The target was a histidine kinase from Xanthomonadaceae, possibly a single domain of it.

Target sequence: MDPSARADGEFRQWMHRLRNELNGVAMATAAAAALLDAGAPPEQVARNLGRAQDACRRCRDLLQDVPEPGP

Starting nanobody (VHH), numbered sequentially along the chain: QVQLVESGGGLVQAGGSLRLSCAASGFITSIAEVHWYRQAPGKEREWVAAIKLGDGSTHYADSVKGRFTISRDNAKNTVYLQMNSLKPEDTAVYYCNVDDPGVPGPFLFYWGQGTQVTVSS

Co-folded model of the target and the binder:
Amino acid sequence: MDPSARADGEFRQWMHRLRNELNGVAMATAAAAALLDAGAPPEQVARNLGRAQDACRRCRDLLQDVPEPGP
Amino acid sequence: QVQLVESGGGLVQAGGSLRLSCAASGFITSIAEVHWYRQAPGKEREWVAAIKLGDGSTHYADSVKGRFTISRDNAKNTVYLQMNSLKPEDTAVYYCNVDDPGVPGPFLFYWGQGTQVTVSS
């Protein structure tokens, strides 16, 4: 495999993972806000905030190990 | 991913009864929770009741305690909301939602189209 093609593929995979985690943060925080407004049980609100926090942590970990972009 | 379909709504006179169904397709874990919400015209969506599938425990909003009963049929993968002694203030679109603590990672939270309940005085 061409080293440039491998590097480009690795960067694209990293970007997809980061985008997916950011979308997860957006979705989980939106869910928590909607649940809070609806008067849902506190454990349901907290569960979705925890999901957002976990996704944020995964974003931080991804940003600590940025692969080289392809040419 | 779980798909949810609400049904069983209709028009009923005050004091009457209806049974709503929430049919789930797809996989849910043994510790999933099914929740009912409702939204009256011009009002915010409000939580109504929940059942934890793991132990069958049920929880209700104060406004419906003693009148509504949530139950399940695992063979049909369906949760029911039995609504008795209906009041005009119960008029709303009713929604069900699955919250599954057993599913790791980002959770997608969906509202279906709901089922309309109209209680005439």

All structures and effects on binding described here were computed, and none has been tested by experiment.

## Mutant 1

D99F/P101G/G105L altered the binder's CDR3. D99 had formed salt bridges with the target's R47 and R51 and a hydrogen bond with its Q44, P101 had packed against R47, and G105 had grazed R58. The mutant was predicted to bind far worse than the starting design, which remained the current lead. It could not be placed reliably on the target. Phenylalanine cannot pair with arginine as a carboxylate does, a likely contributor to the loss.

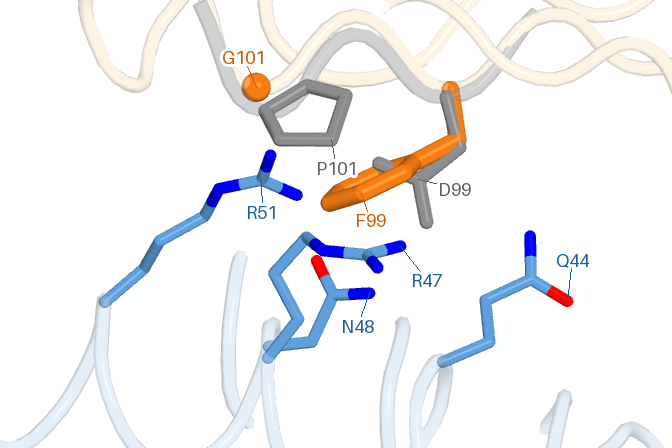
D99F and P101G overlaid on the earlier pose near target Q44, R47, N48 and R51, with old side chains gray, new ones orange and target residues blue. Dashes in these pictures mark polar contacts in a single prediction; the text goes by what most predictions agree on, which may be fewer bonds.

## Mutant 2

N97Q/P101Y lengthened a CDR3 amide that had hydrogen-bonded to target Q44 and replaced the proline lying against target R47. Predicted binding was weaker than for the current lead. The binding mode was uncertain, but an extra methylene could have misaligned the amide, and losing proline could have loosened the loop.

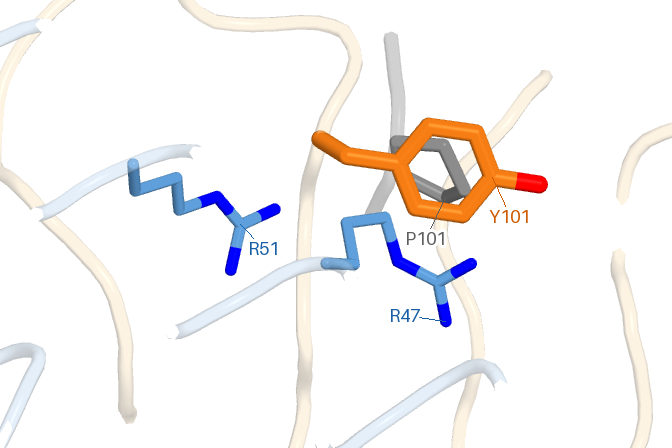
P101Y beside target R47 and R51.

## Mutant 3

H35V/D99F/P101D combined a replacement in CDR1, where H35 had rested on target P41 and Q44, with replacements of the salt-bridging aspartate and the nearby proline. The result was a large predicted loss, with no dependable model of the complex. An aspartate at 101 apparently could not make up for removing the one at 99 alongside the other changes.

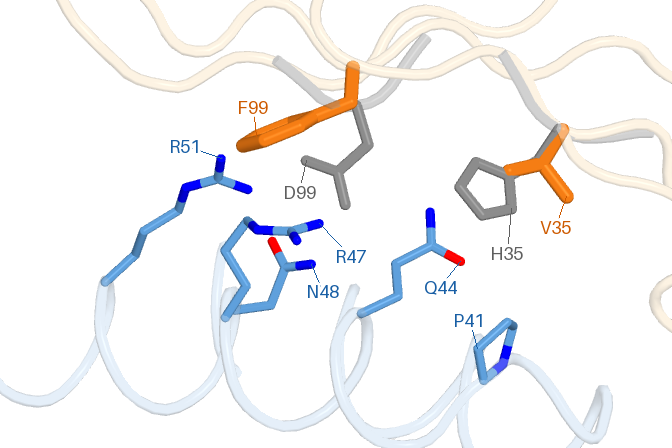
D99F and H35V overlaid on the earlier pose near target P41, Q44, R47, N48 and R51.

## Mutant 4

K52E/L108G changed a CDR2 lysine at the fringe of target E43 and a CDR3 leucine that had brushed target M27. The pair was expected to hurt binding and was not kept. No trustworthy pose emerged, though a glutamate near E43 might have been repelled where lysine was attracted.

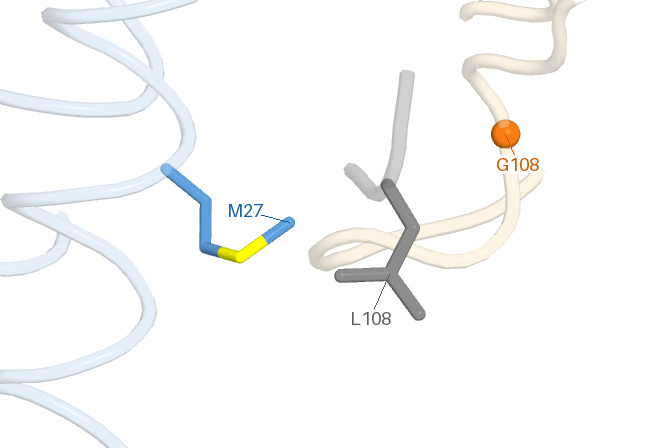
L108G overlaid on the earlier pose beside target M27.

## Mutant 5

H35N/D99Y/F107N replaced the histidine on target P41 and Q44, the aspartate between the target's arginines, and a CDR3 phenylalanine packed against target R51. This mutant was predicted to bind much more weakly than the current lead, and its contacts were unresolved. Every mutant so far with an aromatic ring at 99 had fared badly, suggesting a need for negative charge there, although the replacement never occurred alone.

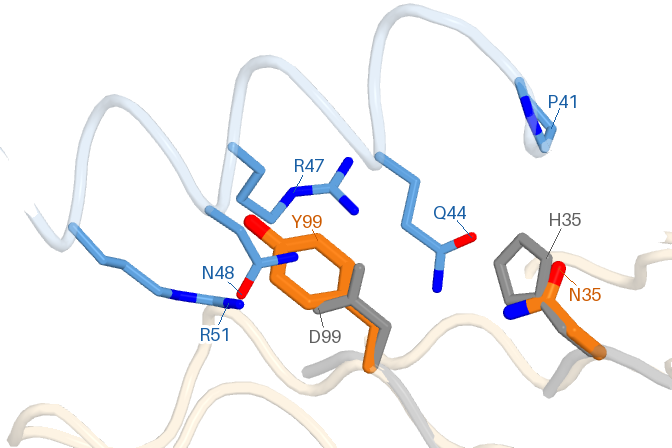
D99Y and H35N overlaid on the earlier pose near target P41, Q44, R47, N48 and R51.

## Mutant 6

In D100Q/P101R/G105I, the outgoing CDR3 residues had touched the target lightly at R51 (D100) and R58 (G105), and more fully at R47 (P101). The replacements were predicted to destabilize the complex, so the current lead stood. The pose was unreliable, but removing an acid and adding an arginine plausibly made the loop a poorer match for this positively charged surface.

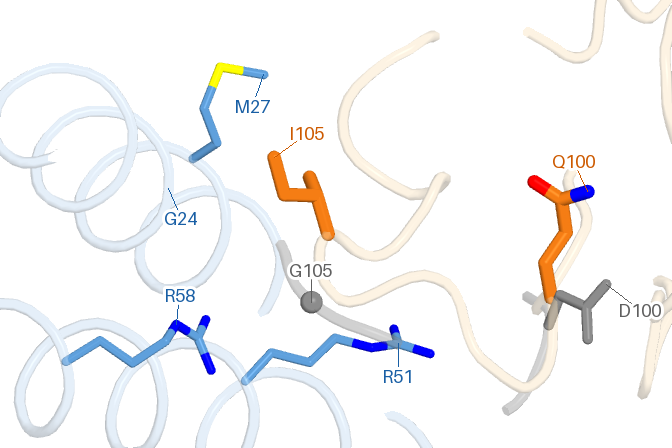
G105I and D100Q overlaid on the earlier pose near target G24, M27, R51 and R58.

## Mutant 7

H35Y/A50Q/G105S made a replacement in each CDR. H35 had packed on target P41 and Q44, A50 had made no lasting contact, and G105 had just reached target R58. The mutant was predicted to bind better and became the current lead.

The binder settled into a shifted pose. Y35 kept the histidine's partners, Q50 hydrogen-bonded to target E43, and S105 skimmed target R51. Retaining a ring at 35 while adding a polar contact may explain the gain, though the individual effects could not be separated.

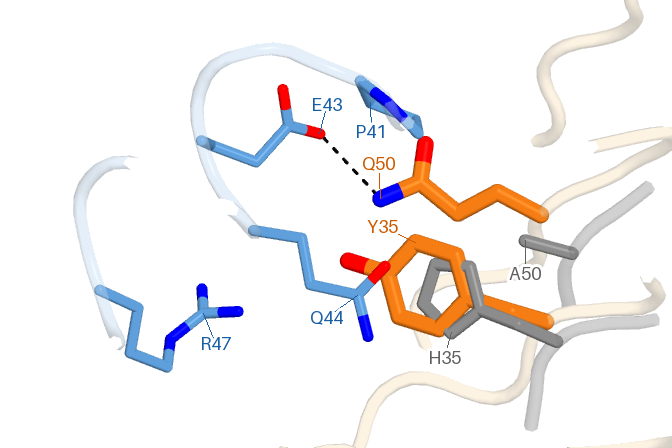
H35Y and A50Q with target P41, E43, Q44 and R47.

## Mutant 8

Y35N/P101W removed the new tyrosine from target P41 and Q44 and the proline from target R47. Binding was predicted to be far worse than for the current lead, and no clear pose was found. Asparagine offers less packing surface than a ring, while tryptophan may have been too bulky for the proline's place.

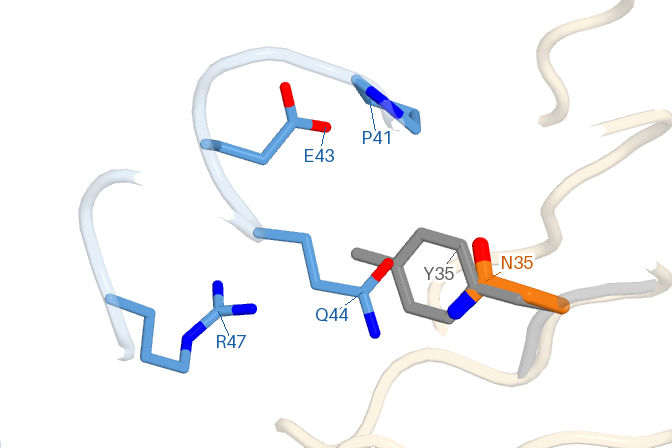
Y35N overlaid on the earlier pose near target P41, E43, Q44 and R47.

## Mutant 9

V103I/L108G changed CDR3 residues that had no persistent target contact in the current lead. The mutant was predicted to bind more tightly, and both replacements were carried forward.

I103 stayed clear of the target and G108 only grazed its R51. Elsewhere in the loop, however, D99 gained a hydrogen bond to target N48, and F109 now packed against that same residue. The benefit was probably indirect, through the way the loop settled. L108G had also been part of the predicted loss in mutant 4, so its value could not be judged apart from its context.

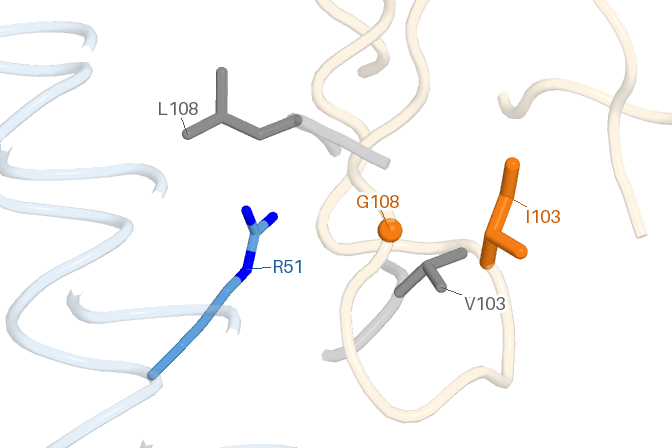
L108G and V103I near target R51, with the old binder overlaid on the new pose.

## Mutant 10

P101L/G102D/F107P moved a proline within CDR3 and added an acid. In the current lead, P101 and F107 had only skimmed target R51, and G102 had lacked a regular partner. The mutant was predicted to destabilize the complex greatly and was set aside.

L101 packed on target R47 and P107 on target M27, while D102 found no partner. D99 and F109 both lost their hold on target N48, suggesting that the new contacts came at the expense of a more useful loop shape.

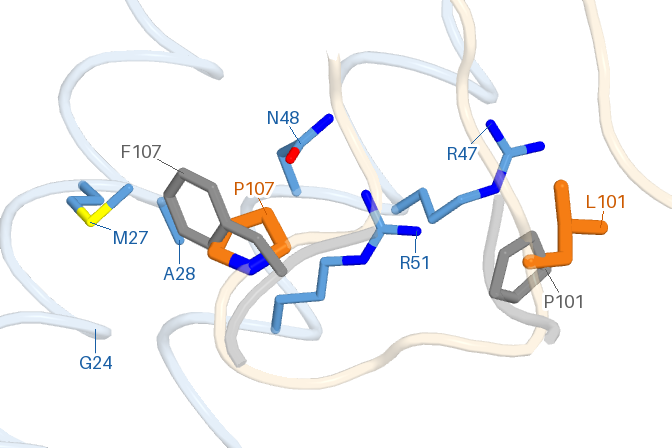
F107P and P101L among target G24, M27, A28, R47, N48 and R51.

## Mutant 11

Y35H/P101G/I103V restored the original residues at 35 and 103 and put glycine at 101. Y35 had lain on target P41 and Q44, P101 had brushed target R51, and I103 had made no steady contact. A large predicted loss followed, with no reliable pose. Since the starting design had accommodated H35 and V103, suspicion fell on exchanging rigid proline for flexible glycine.

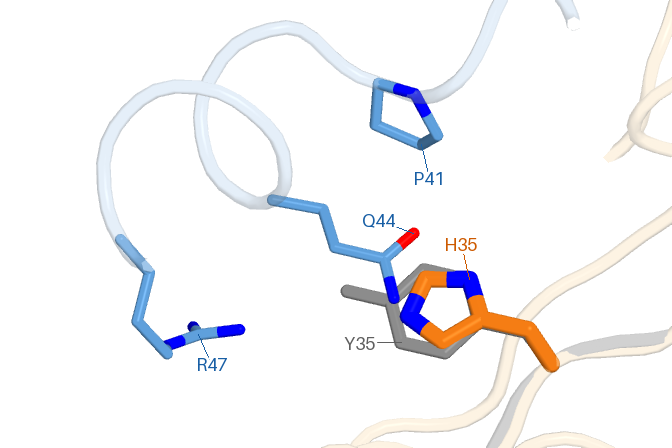
Y35H overlaid on the earlier pose near target P41, Q44 and R47.

## Mutant 12

Q50I/F109W replaced the CDR2 glutamine bonded to target E43 and the CDR3 phenylalanine seated on target A31, L35 and N48. The mutant was predicted to bind much more weakly than the current lead.

The pose shifted, I50 lost touch with the target, and W109 lay against target R51 instead of the phenylalanine's site. D99 also lost its hydrogen bonds to target Q44 and N48. The larger indole may have fitted poorly on the small hydrophobic patch and displaced the loop.

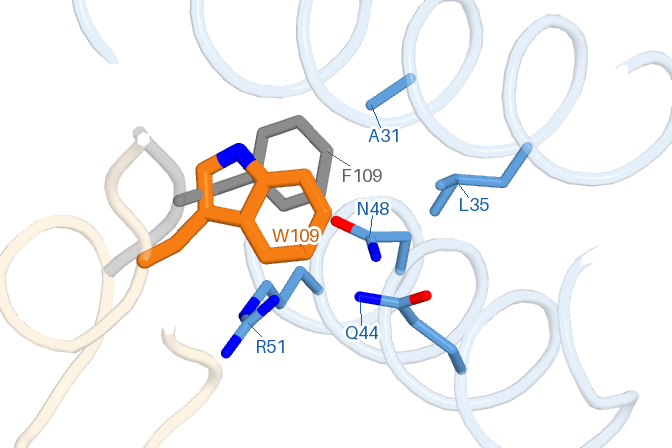
F109W with target A31, L35, Q44, N48 and R51.

## Mutant 13

E33I/D100Y replaced a CDR1 glutamate that had formed a salt bridge with target R47 and a CDR3 aspartate at the edge of target R51. The combination was expected to hurt binding severely, leaving the current lead in place. The new contacts were uncertain, but stripping negative charge from beside the arginines was a plausible cause.

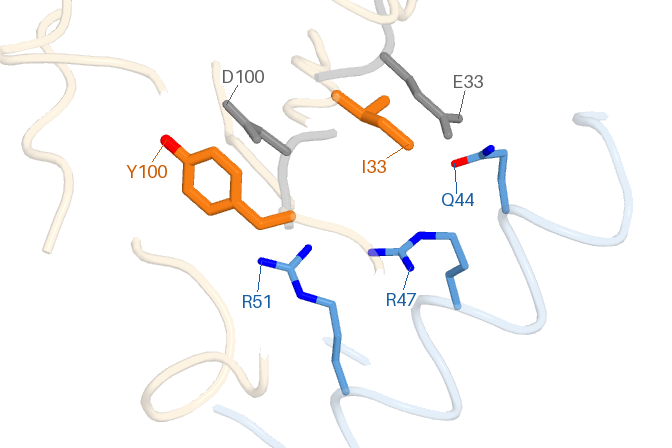
E33I and D100Y near target Q44, R47 and R51.

## Mutant 14

Y35H/G54E/F107P changed the tyrosine on target P41 and Q44, a CDR2 glycine without a steady contact, and the phenylalanine grazing target R51. The result was a predicted gain, and this mutant became the current lead.

H35 kept the tyrosine's partners, P107 packed against R51, and E54 stayed off the target. Yet Q50 lost its hydrogen bond to target E43, and the binder's framework E44 approached the like-charged target D37, so the contacts explained the gain only partly. Y35H and F107P had each appeared in a heavy predicted loss, both times with P101 replaced. Here P101 was intact, and a further proline may have helped to set the loop.

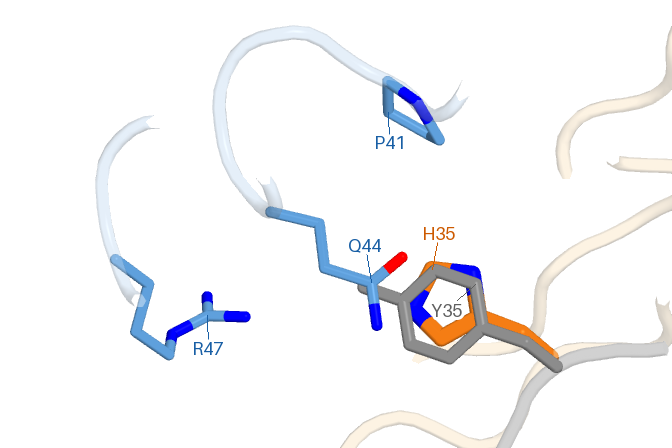
Y35H with target P41, Q44 and R47.

## Mutant 15

H35S/P101Q/F109Q put polar side chains at packing positions: H35 had rested on target P41 and Q44, P101 on target R47, and F109 on target A31, L35 and N48. The mutant was predicted to bind worse and was not retained.

S35 hardly reached Q44. Q101 packed on and hydrogen-bonded to R47, and Q109 hydrogen-bonded to Q44. The backbone of I103 bonded to target R51, and P106 met target G24 and A28, but D99 no longer packed on R47, nor P107 on R51. The added contacts apparently did not repay the lost packing, including that of the rings at 35 and 109.

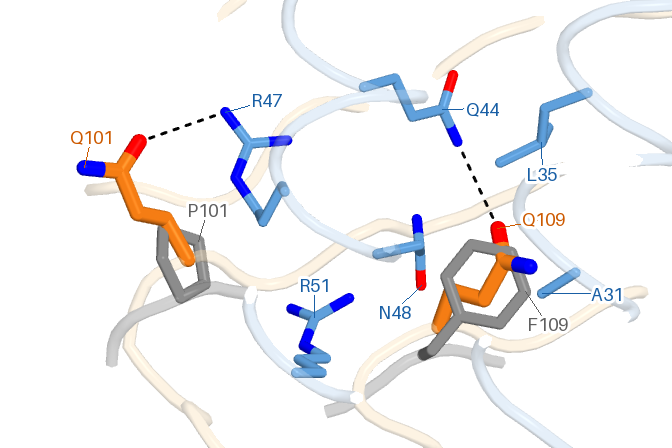
F109Q and P101Q with target A31, L35, Q44, R47, N48 and R51.

## Mutant 16

Q50A/K52R/P101D changed a glutamine brushing target P41, a lysine that by now formed a salt bridge with target E43, and the proline on target R47. Predicted binding was far weaker than for the current lead, and the pose was unresolved. Arginine preserved the charge at 52, and alanine had been the original residue at 50, so the loss of proline again seemed a likely factor.

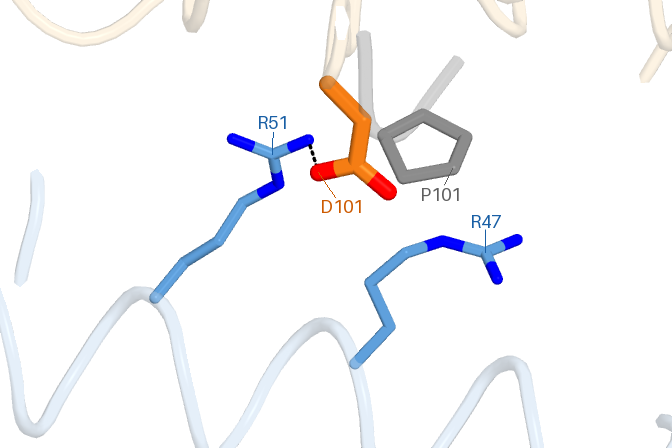
P101D beside target R47 and R51.

## What the predictions favored

The best design overall was mutant 14, carrying A50Q/G54E/V103I/G105S/F107P/L108G relative to the start. It was predicted to bind far better than the starting nanobody, with moderate confidence in the modeled interface.

Final sequence: QVQLVESGGGLVQAGGSLRLSCAASGFITSIAEVHWYRQAPGKEREWVAQIKLEDGSTHYADSVKGRFTISRDNAKNTVYLQMNSLKPEDTAVYYCNVDDPGIPSPPGFYWGQGTQVTVSS

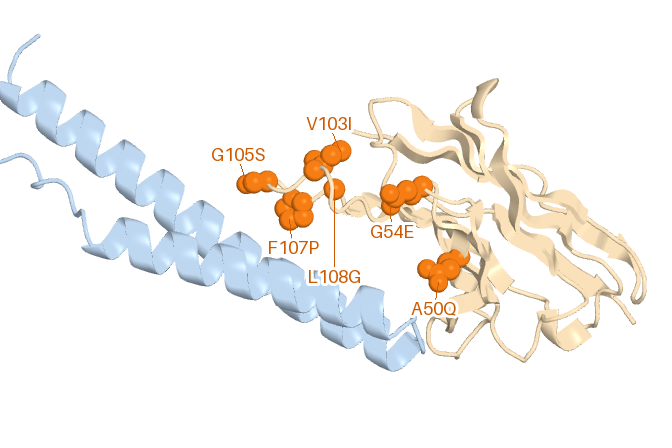
The final complex, with the target pale blue, the binder pale orange and side chains that differ from the start as orange spheres.

The predictions favored acidic side chains facing the target's helical arginines. Binder D99 paired with R47 and R51, E33 paired with R47, and the backbone of D100 bonded to R51. Target Q44 was met by hydrogen-bonding groups from binder Y37, N97 and D99, and target E43 by the positive charge of K52.

Rings supplied much of the packing. The binder's framework Y37 and W47, never varied, covered target L35, A38, A40 and P41, with W47 also making a backbone hydrogen bond to A38. Histidine or tyrosine at binder position 35 suited target P41 and Q44, and phenylalanine at 109 suited target A31, L35 and N48. Binder P101 and P107 lay against the arginines, and every mutant lacking P101 was predicted to bind worse.

Because replacements always came in groups, these preferences remained inferences. The predictions argued against removing the binder's acids at 33, 99 and 100, placing small side chains at 35, exchanging F109 for a bulkier or polar residue, and giving up the proline at 101.